# Reading an antibody interface, one variant at a time

The surface this antibody covers has two parts: a short acidic loop with the helix that follows it, and a mostly nonpolar helical stretch from later in the chain. It belongs to a DUF3303 domain-containing protein from a Chloroflexota bacterium. All structures and binding outcomes here are computed from models of the complex, and none is measured.

Target sequence: MLFHITHRHNWETCPLNSDDPAGQVGDMKAVVEGNDQVTVLGSWMDAPAHKGYMIIEADNAAAIMTLCMPLVALGEMEVVPVSEFGEISDAALAAISGQ

Starting antibody Fv: VH: QVQLTESGPGLVAPSQSLSITCTVSGFSLSLYAVHWVRQPPGKGLEWLVVIRHDDGKVYNSALKSRLSISKDNSKSQVFLKMNSLQTDDTAMYYCARLSGFVYWGQGTTLTVSS VL: DIELTQSPATLSVTPGDSVSLSCRASQSINGNLHWYQQKSHESPRLLIKYVLVLDSGIPSRFSGSGSGTDFTLSINSVETEDFGMYFCQQSFSKRRTFGGGTKLEIK

Here is the predicted structure of the unmutated complex.
């Protein structure tokens, strides 16, 4: 199952403004690497806005929270289930045609 | 591989000063903070001080007047000094990197005794 | 400074029992809580970062939970190598603190 994640922090909690930037960046890199339960398909930063975006694959919300706790500790996180456009469009066309 | 190794005097008399060196390898002191933590025999862990990548320092509030910390990035060494030692300063002293991946030294024992 | 209170101070169990160790913070620490194990004559070993994140190589019988000020380390089916001291540590404040520790010992 695919999820879109938006995470944000602020200037006070930004890893680059912390007491140990290299260490906090290391914690963020571990999130981006994923684990056995969560595959990170892509990760992007809007650094001026203190926002980041990920596309991940996971089976349950608990696994997502476990991987992403270092991001939650900095600020806010939104998790939205998503599907590939082709899967949604194919399902929609099938539903329309089936009665 | 990341390593931290403490070296110190072992035995020191009361009222004297402690000097302990932490030698690190596998990471740069210009990028990572190093912490000092002590553990009295049979007791818990007490955080003492951190020296940051930018040479910033944060001290345990109860011990601040007796502690100083410095480093030499080119030698990969961190130096801890504690003044006015008493017998209750007897402990195992560790240096550690507590961010990114976590690494502890093996510790060095300090005994404060006459 | 942020105080961390661990309970119980000692927990006596038989291998195979499941146990929970408590850590309570004097203020909210936003999930900046970490758990360490220390066996006799060894340096501390990280078990869990940020309440939930198991460190590499740590067995899945270890897990963490909690939020705000109340945190728990759980060990499902204690093994003989698990006996020793357990410490919580917070990184919310620049001045780090450790809990007083819980000793897990064989009954």
């Amino acid at each position: 199952m695919l999820f879109h994640i938006t995470h944000r922090h602020n200037w006070e909690t930004c890893p680059l403004n912390s007491d140990d930037p290299a260490g906090q960046v290391g914690d963020m890199k571990a999130v981006v690497e994923g684990n056995d339960q969560v595959t990170v398909l892509g990760s992007w930063m809007d650094a001026p806005a203190h926002k980041g975006y990920m596309i991940i694959e996971a089976d349950n919300a608990a696994a997502i929270m476990t991987l992403c706790m270092p991001l939650v500790a900095l600020g806010e996180m939104e998790v939205v289930p998503v599907s590939e456009f082709g899967e949604i469009s194919d399902a929609a066309l099938a539903a329309i045609s089936g009665q | 591989q990341v390593q931290l190794t403490e070296s110190g005097p072992g035995l020191v008399a009361p009222s004297q000063s402690l000097s302990i060196t932490c030698t690190v390898s596998g990471f740069s002191l210009s990028l990572y903070a190093v912490h000092w933590v002590r553990q009295p025999p049979g007791k818990g862990l007490e955080w003492l001080v951190v020296i940051r990548h930018d040479d910033g320092k944060v001290y345990n509030s109860a011990l601040k007047s007796r502690l100083s910390i410095s480093k030499d990035n080119s030698k990969s060494q961190v130096f801890l000094k504690m003044n006015s030692l008493q017998t209750d300063d007897t402990a195992m002293y560790y240096c550690a990197r507590l961010s990114g991946f976590v690494y502890w030294g093996q510790g060095t024992t300090l005994t404060v005794s006459s | 400074d942020i105080e961390l209170t661990q309970s119980p101070a000692t927990l006596s169990v038989t291998p195979g029992d499941s146990v929970s160790l408590s850590c309570r913070a004097s203020q909210s620490i936003n999930g900046n809580l970490h758990w360490y194990q220390q066996k006799s004559h060894e340096s501390p070993r990280l078990l869990i970062k940020y309440v939930l994140v198991l460190d590499s190589g740590i067995p899945s019988r270890f897990s963490g939970s909690g939020s705000g000020t109340d945190f728990t380390l759980s060990i499902n089916s204690v093994e003989t190598e698990d006996f020793g001291m357990y410490f919580c540590q917070q990184s919310f404040s620049k001045r780090r603190t450790f809990g007083g520790g819980t000793k897990l010992e064989i009954k």

Binder residues carry H: for the heavy chain or L: for the light, and unprefixed numbered residues belong to the target. Numbering runs sequentially along each chain, without an antibody numbering scheme. Each variant is built on the baseline, the best design so far.

## 1. H:Gly100 to Asn

In CDR-H3, the backbone of H:Gly100 hydrogen bonds to Asp27 and to the backbone of Gly23. Would Asn tighten or loosen the grip on the target?

Prediction: Neither, likely. Asn rests against Gly23 and Gly26 and bonds to the backbone of Asp27, while H:Arg52 loses its salt bridge to Asp19. Gains and losses may cancel, and the baseline stays.

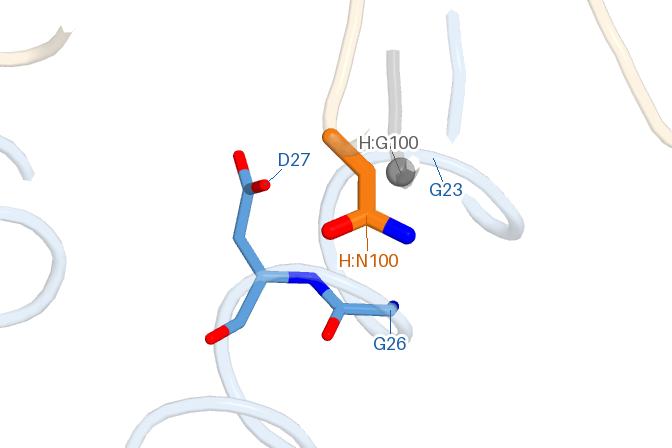
H:Gly100 to Asn beside Gly23, Gly26 and Asp27, with the old side chain gray, the new one orange and target residues blue. Here and below, any dashes link polar atoms that lie close in one sampled model; some don't hold up in repeat predictions, and the text doesn't count them.

## 2. L:Lys94 to Arg

L:Lys94, in CDR-L3, lies against Asp19 in the acidic loop. Which direction does binding move with Arg?

Prediction: Nowhere; it stays about flat. Arg forms a salt bridge with Asp19, but swapping one positive side chain for another apparently adds little. Lys stays.

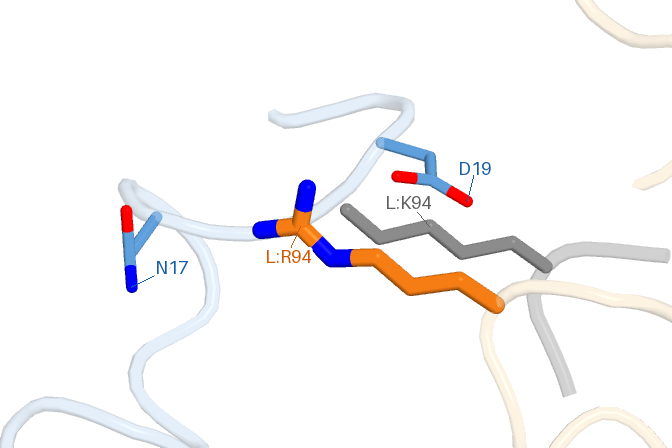
L:Lys94 to Arg, shown with Asn17 and Asp19.

## 3. H:Ser99 to Arg and H:Gly100 to Leu

In CDR-H3, H:Ser99 hydrogen bonds to Asp20 and touches Gly23, while H:Gly100 bonds through its backbone to Gly23 and Asp27. Is this pair affinity-enhancing, affinity-reducing or affinity-neutral?

Prediction: Strongly affinity-reducing. The model finds no reliable placement for the antibody. Two bulky side chains may crowd a loop that sits close to the helix, though neither can be blamed individually.

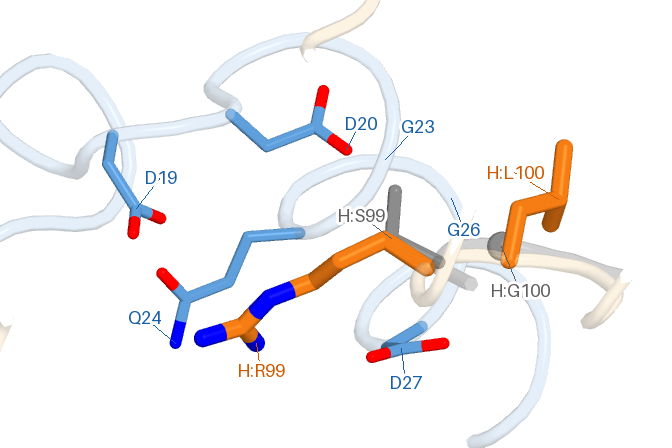
H:Ser99 to Arg and H:Gly100 to Leu, with Asp19, Asp20, Gly23, Gln24, Gly26 and Asp27.

## 4. L:Gly31 to Met

L:Gly31, in CDR-L1, only grazes Met69. What is the net effect on binding of putting Met here?

Prediction: A large net loss, with no dependable binding mode. Glycine's faint contact need not mean spare room: Met may be too big, or the loop may need glycine's flexibility.

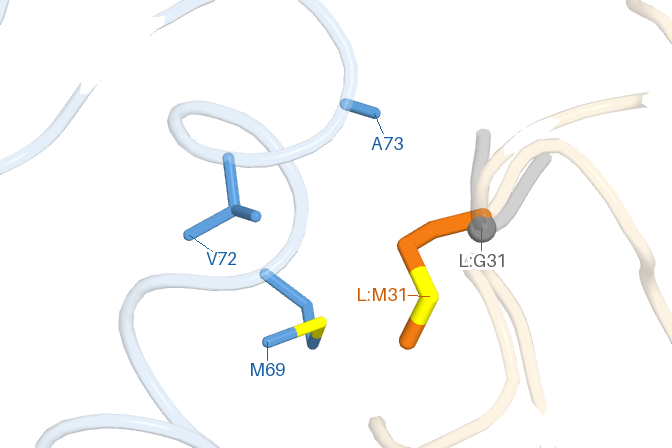
L:Gly31 to Met near Met69, Val72 and Ala73.

## 5. H:Arg52 to Met and L:Val53 to Ile

H:Arg52, in CDR-H2, lies against Asp19 and forms a salt bridge with it. L:Val53, in CDR-L2, just brushes Thr66, Met69 and Pro70. If the Met and Ile variant were built, would it beat the baseline?

Prediction: Most likely, yes. Met keeps contact with Asp19 without the salt bridge, and Ile settles against Thr66 and Pro70. Ile's extra carbon plausibly fills a gap, but this comparison cannot separate the mutations. Both enter the baseline.

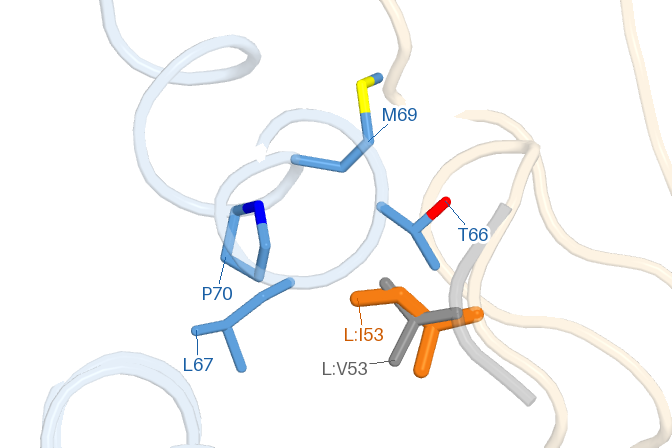
L:Val53 to Ile, with Thr66, Leu67, Met69 and Pro70.

## 6. L:Leu52 to Lys

L:Leu52, in CDR-L2, nestles against Thr66 and Met69. Would Lys tighten or loosen the grip?

Prediction: Loosen it, by a lot. The modelled complex becomes uncertain. Lys probably replaces a good nonpolar fit with a charge that these neighbours cannot offset.

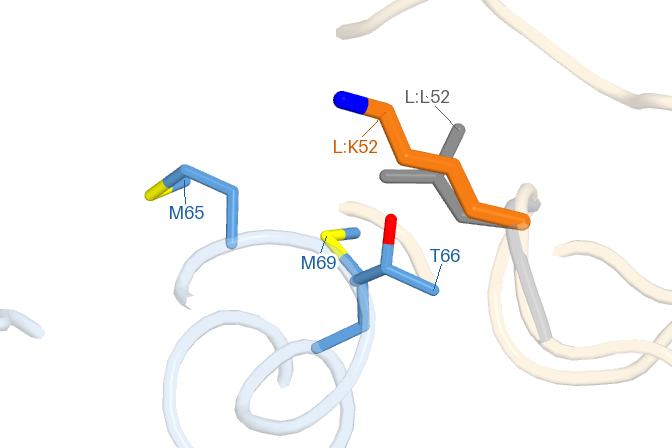
L:Leu52 to Lys beside Met65, Thr66 and Met69.

## 7. H:Ser99 to Asp and L:Leu52 to Arg

H:Ser99 hydrogen bonds to Asp20, and L:Leu52 sits on Thr66 and Met69. Which way does binding move when they become Asp and Arg?

Prediction: Sharply downward, leaving no trustworthy placement. Asp could repel Asp20, and Arg brings charge to a largely nonpolar patch. Either or both could be responsible.

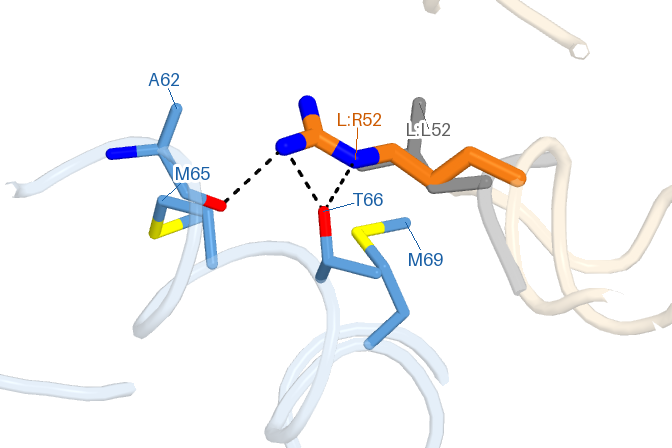
L:Leu52 to Arg, with Ala62, Met65, Thr66 and Met69.

## 8. L:Leu52 to His

His offers a ring where L:Leu52 meets Thr66 and Met69. Does it count as affinity-enhancing, affinity-reducing or affinity-neutral?

Prediction: Strongly affinity-reducing. The model cannot settle on a complex. Since His is mostly uncharged, charge alone is an unlikely explanation at this position; leucine's shape and greasiness probably matter.

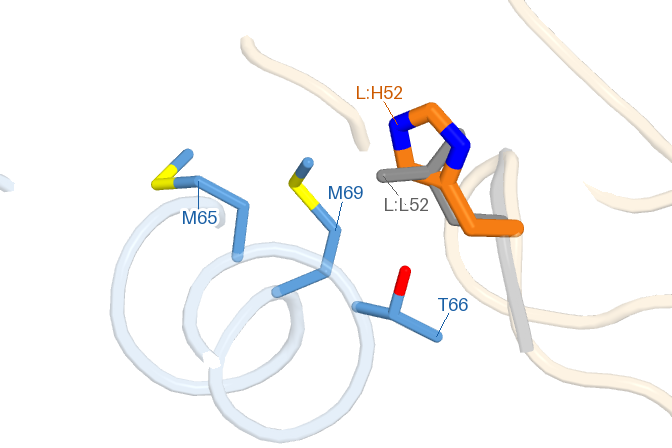
L:Leu52 to His next to Met65, Thr66 and Met69.

## 9. L:Tyr50 to Lys

L:Tyr50, in CDR-L2, spans both helices, hydrogen bonding to Asp27 and pressing against it, Met69, Pro70 and Ala73. What is the net effect of Lys?

Prediction: A large net loss, and no convincing docked arrangement. Lys could in principle pair with Asp27, but its thin chain probably cannot replace the ring's broad surface.

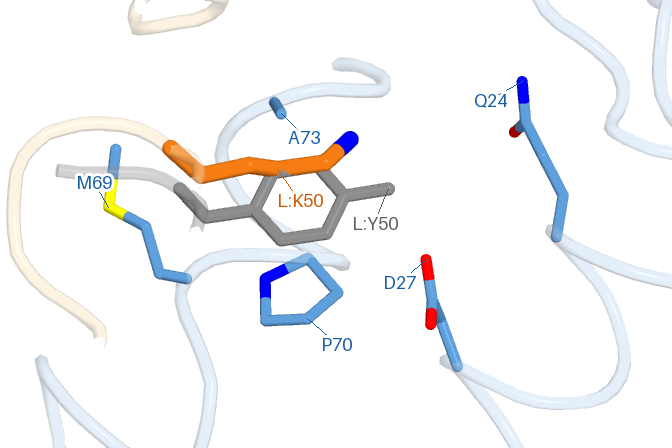
L:Tyr50 to Lys among Gln24, Asp27, Met69, Pro70 and Ala73.

## 10. L:Lys94 to Leu

L:Lys94 still rests against Asp19. Would a variant with Leu here beat the baseline?

Prediction: Probably not; it would fall short. Leu still touches Asp19, but L:Tyr50 loses contact with Met69. With Arg tolerated and Leu worse, positive charge seems useful beside the acidic loop.

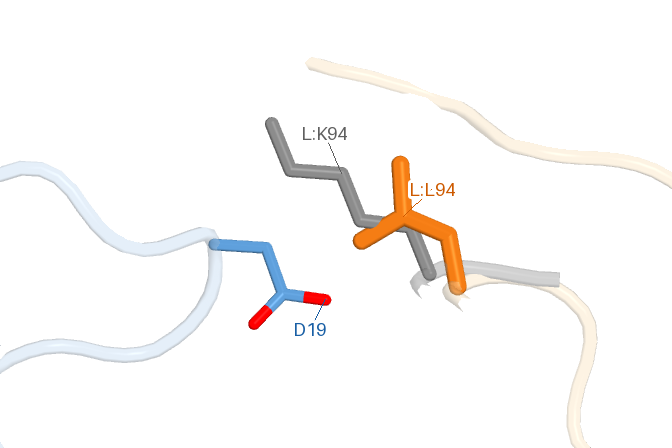
L:Lys94 to Leu beside Asp19.

## 11. L:Arg96 to Leu

In the current baseline, L:Arg96 of CDR-L3 forms a salt bridge with Asp19. Would Leu tighten or loosen the grip?

Prediction: Loosen it. Leu makes no consistent contact with the target. L:Ile53 gains contact with Met69, which apparently does not repay the missing charge pair.

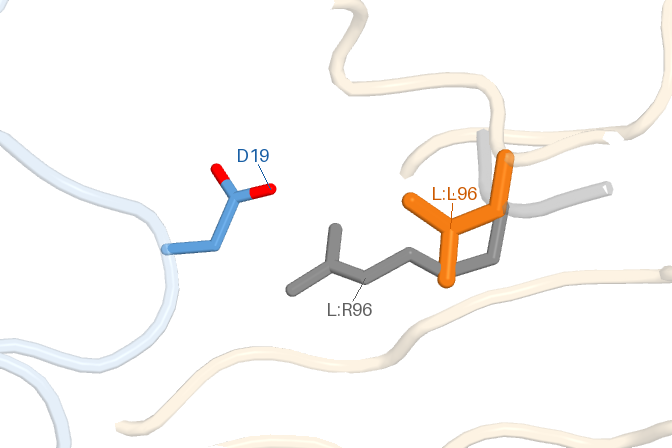
L:Arg96 to Leu, shown with Asp19.

## 12. H:Ser99 to Asn

H:Ser99 offers a hydrogen bond to Asp20. Where does binding go with the somewhat larger Asn?

Prediction: Nowhere much. Asn lies against Asp20 without the hydrogen bond, suggesting that this bond is dispensable. Ser stays in the baseline.

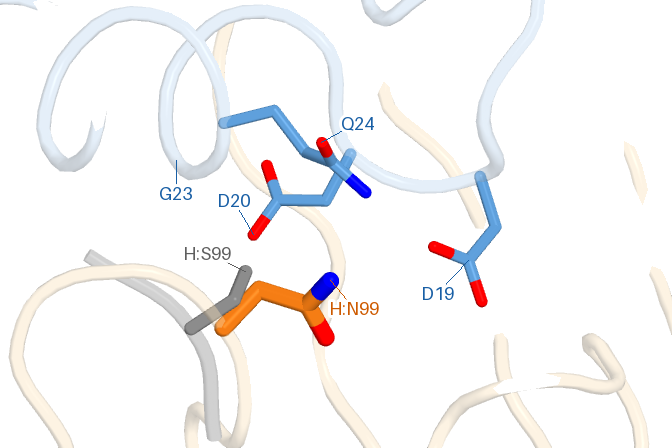
H:Ser99 to Asn, with Asp19, Asp20, Gly23 and Gln24.

## 13. L:Tyr50 to Gln

L:Tyr50 bonds to Asp27 while covering Met69, Pro70 and Ala73. Is neutral, polar Gln affinity-enhancing, affinity-reducing or affinity-neutral?

Prediction: Strongly affinity-reducing. The antibody's position becomes unreliable. Both Gln and Lys can donate hydrogen bonds, so the aromatic ring is the likely missing ingredient.

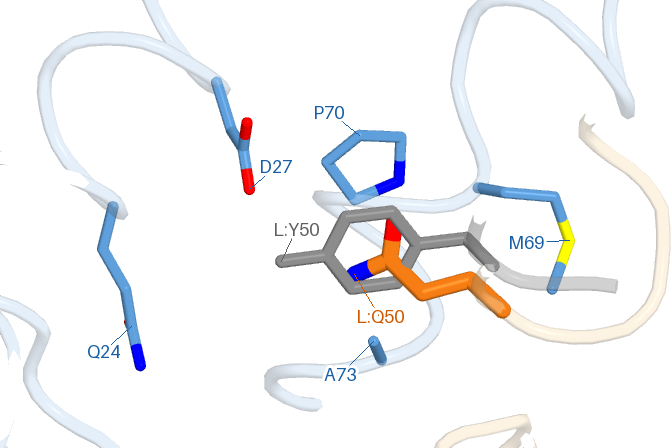
L:Tyr50 to Gln among Gln24, Asp27, Met69, Pro70 and Ala73.

## 14. L:Asn30 to Asp and L:Leu52 to Gly

L:Asn30, in CDR-L1, hydrogen bonds to the backbone of Val72 and Ala73, and L:Leu52 contacts Thr66 and Met69. What is the net effect of changing them to Asp and Gly?

Prediction: A large net loss, without a credible bound structure. Asp lacks the amide that can donate to backbone carbonyls, and Gly removes leucine's side chain entirely. Their separate costs are unknown.

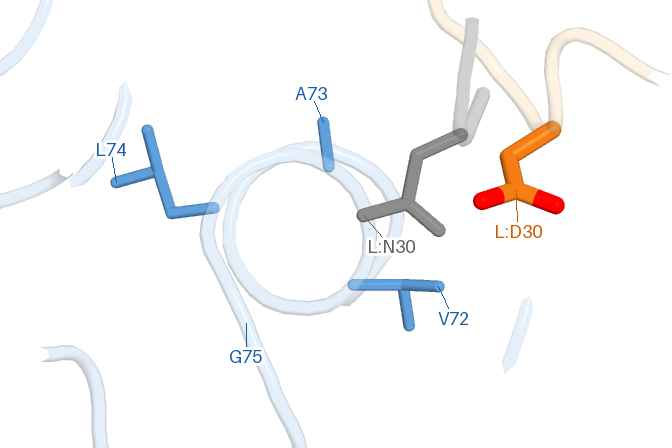
L:Asn30 to Asp near Val72, Ala73, Leu74 and Gly75.

## 15. L:Lys49 to Arg

L:Lys49, a framework residue just before CDR-L2, makes a salt bridge with Asp27. Would the Arg variant beat the baseline?

Prediction: Probably not; they'd be about even. Arg makes the same salt bridge, so either positive side chain seems to serve. Lys stays.

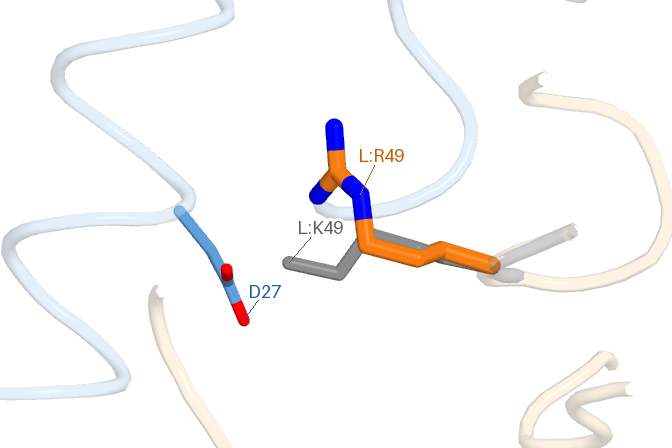
L:Lys49 to Arg beside Asp27.

## 16. H:Leu31 to Ile

H:Leu31, in CDR-H1, makes only glancing contact with Asp20 and Ala22. Would its isomer Ile tighten or loosen the grip?

Prediction: Tighten it, by a lot. Ile's own contacts remain just as faint and do not explain the gain. Elsewhere, L:Lys94 now bonds to the backbone of Asn17 and touches Ser18, while H:Ser99 loses its bond to Asp20. The antibody may be seated slightly differently. This variant becomes the baseline.

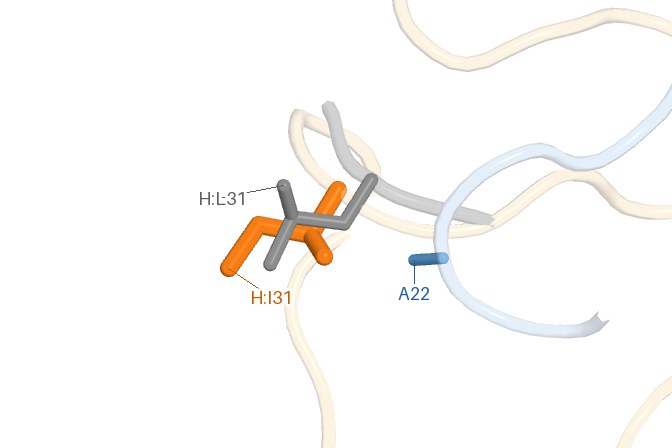
H:Leu31 to Ile near Ala22.

## 17. H:Tyr32 to Gln and H:Gly100 to Val

H:Tyr32, in CDR-H1, covers Ala22 and Gly23, and H:Gly100 shares a backbone hydrogen bond with Gly23. Which direction does binding move with Gln and Val?

Prediction: Sharply downward. Gln only skims Asp20, Val touches Gly23 without the backbone bond, and L:Lys94 loses contact with Ser18. The pair probably spoils the close fit around Gly23, though the blame cannot be divided.

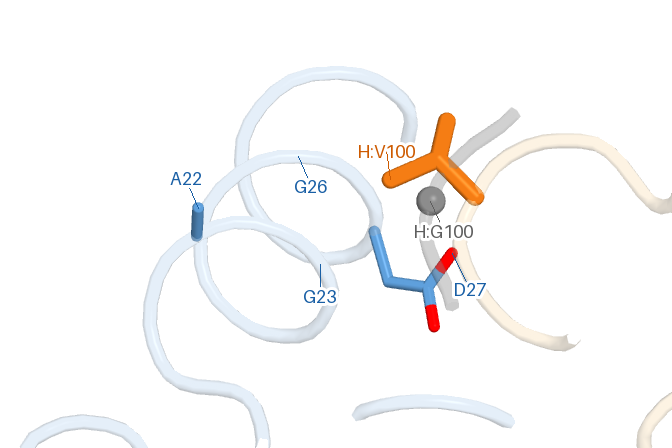
H:Gly100 to Val, with Ala22, Gly23, Gly26 and Asp27.

## 18. H:Met52 to Arg

H:Met52 rests against Asp19. Is restoring the original Arg affinity-enhancing, affinity-reducing or affinity-neutral?

Prediction: Affinity-enhancing. Arg bonds to the backbone of Ser18 and lies against Asp19 and Pro21, without its earlier salt bridge. Its reach and hydrogen bond donors seem to suit this loop, and it joins the baseline. That hints that L:Ile53 drove the gain in variant 5, although the background has since changed.

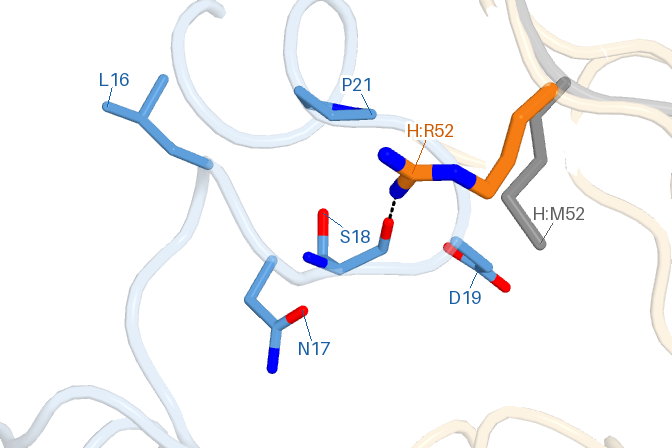
H:Met52 to Arg, with Leu16, Asn17, Ser18, Asp19 and Pro21.

## The resulting design

Variant 18 is the best overall, with a confidently modelled interface and far better predicted binding than the start. It differs from that start only by H:Leu31 to Ile and L:Val53 to Ile.

Final antibody Fv: VH: QVQLTESGPGLVAPSQSLSITCTVSGFSLSIYAVHWVRQPPGKGLEWLVVIRHDDGKVYNSALKSRLSISKDNSKSQVFLKMNSLQTDDTAMYYCARLSGFVYWGQGTTLTVSS VL: DIELTQSPATLSVTPGDSVSLSCRASQSINGNLHWYQQKSHESPRLLIKYVLILDSGIPSRFSGSGSGTDFTLSINSVETEDFGMYFCQQSFSKRRTFGGGTKLEIK

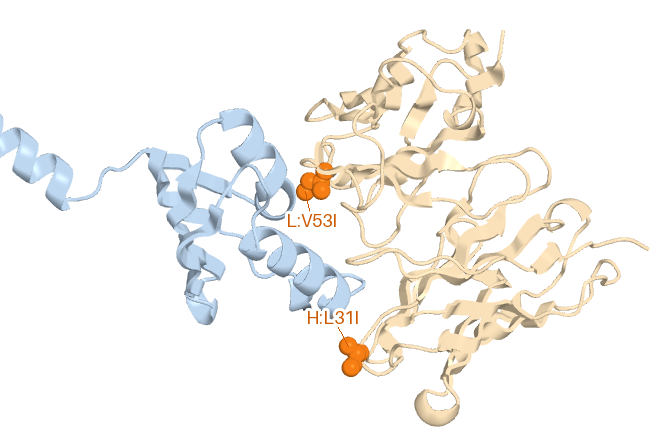
The final complex, with the target pale blue, the binder pale orange and side chains that differ from the start as orange spheres.

## What this target wants

On the helix carrying Thr66, Met69 and Pro70, the predictions favor well-fitted hydrophobic side chains: aromatic Tyr at L:50, Leu at L:52 and probably Ile at L:53. Avoid Lys or Gln at L:50 and Lys or His at L:52. Nearby, they favor Gly over Met at L:31, and the best design keeps L:Asn30 and L:Asn32 bonded to backbone at the helix end.

Around the acidic residues, they favor positive charge: Lys or Arg at L:49 for Asp27, and Arg at H:52 and L:96 with Lys or Arg at L:94 for the Asp19 loop. Leu at L:94 or L:96 lowers predicted binding.

Near Gly23, they favor keeping H:Tyr32 and modest side chains at H:99 and H:100, where Asn is tolerated at either. Bulky, charged or branched replacements at those CDR-H3 positions fare badly, though only paired mutations test them. Finally, they strongly favor Ile over Leu at H:31, even though that residue hardly meets the target.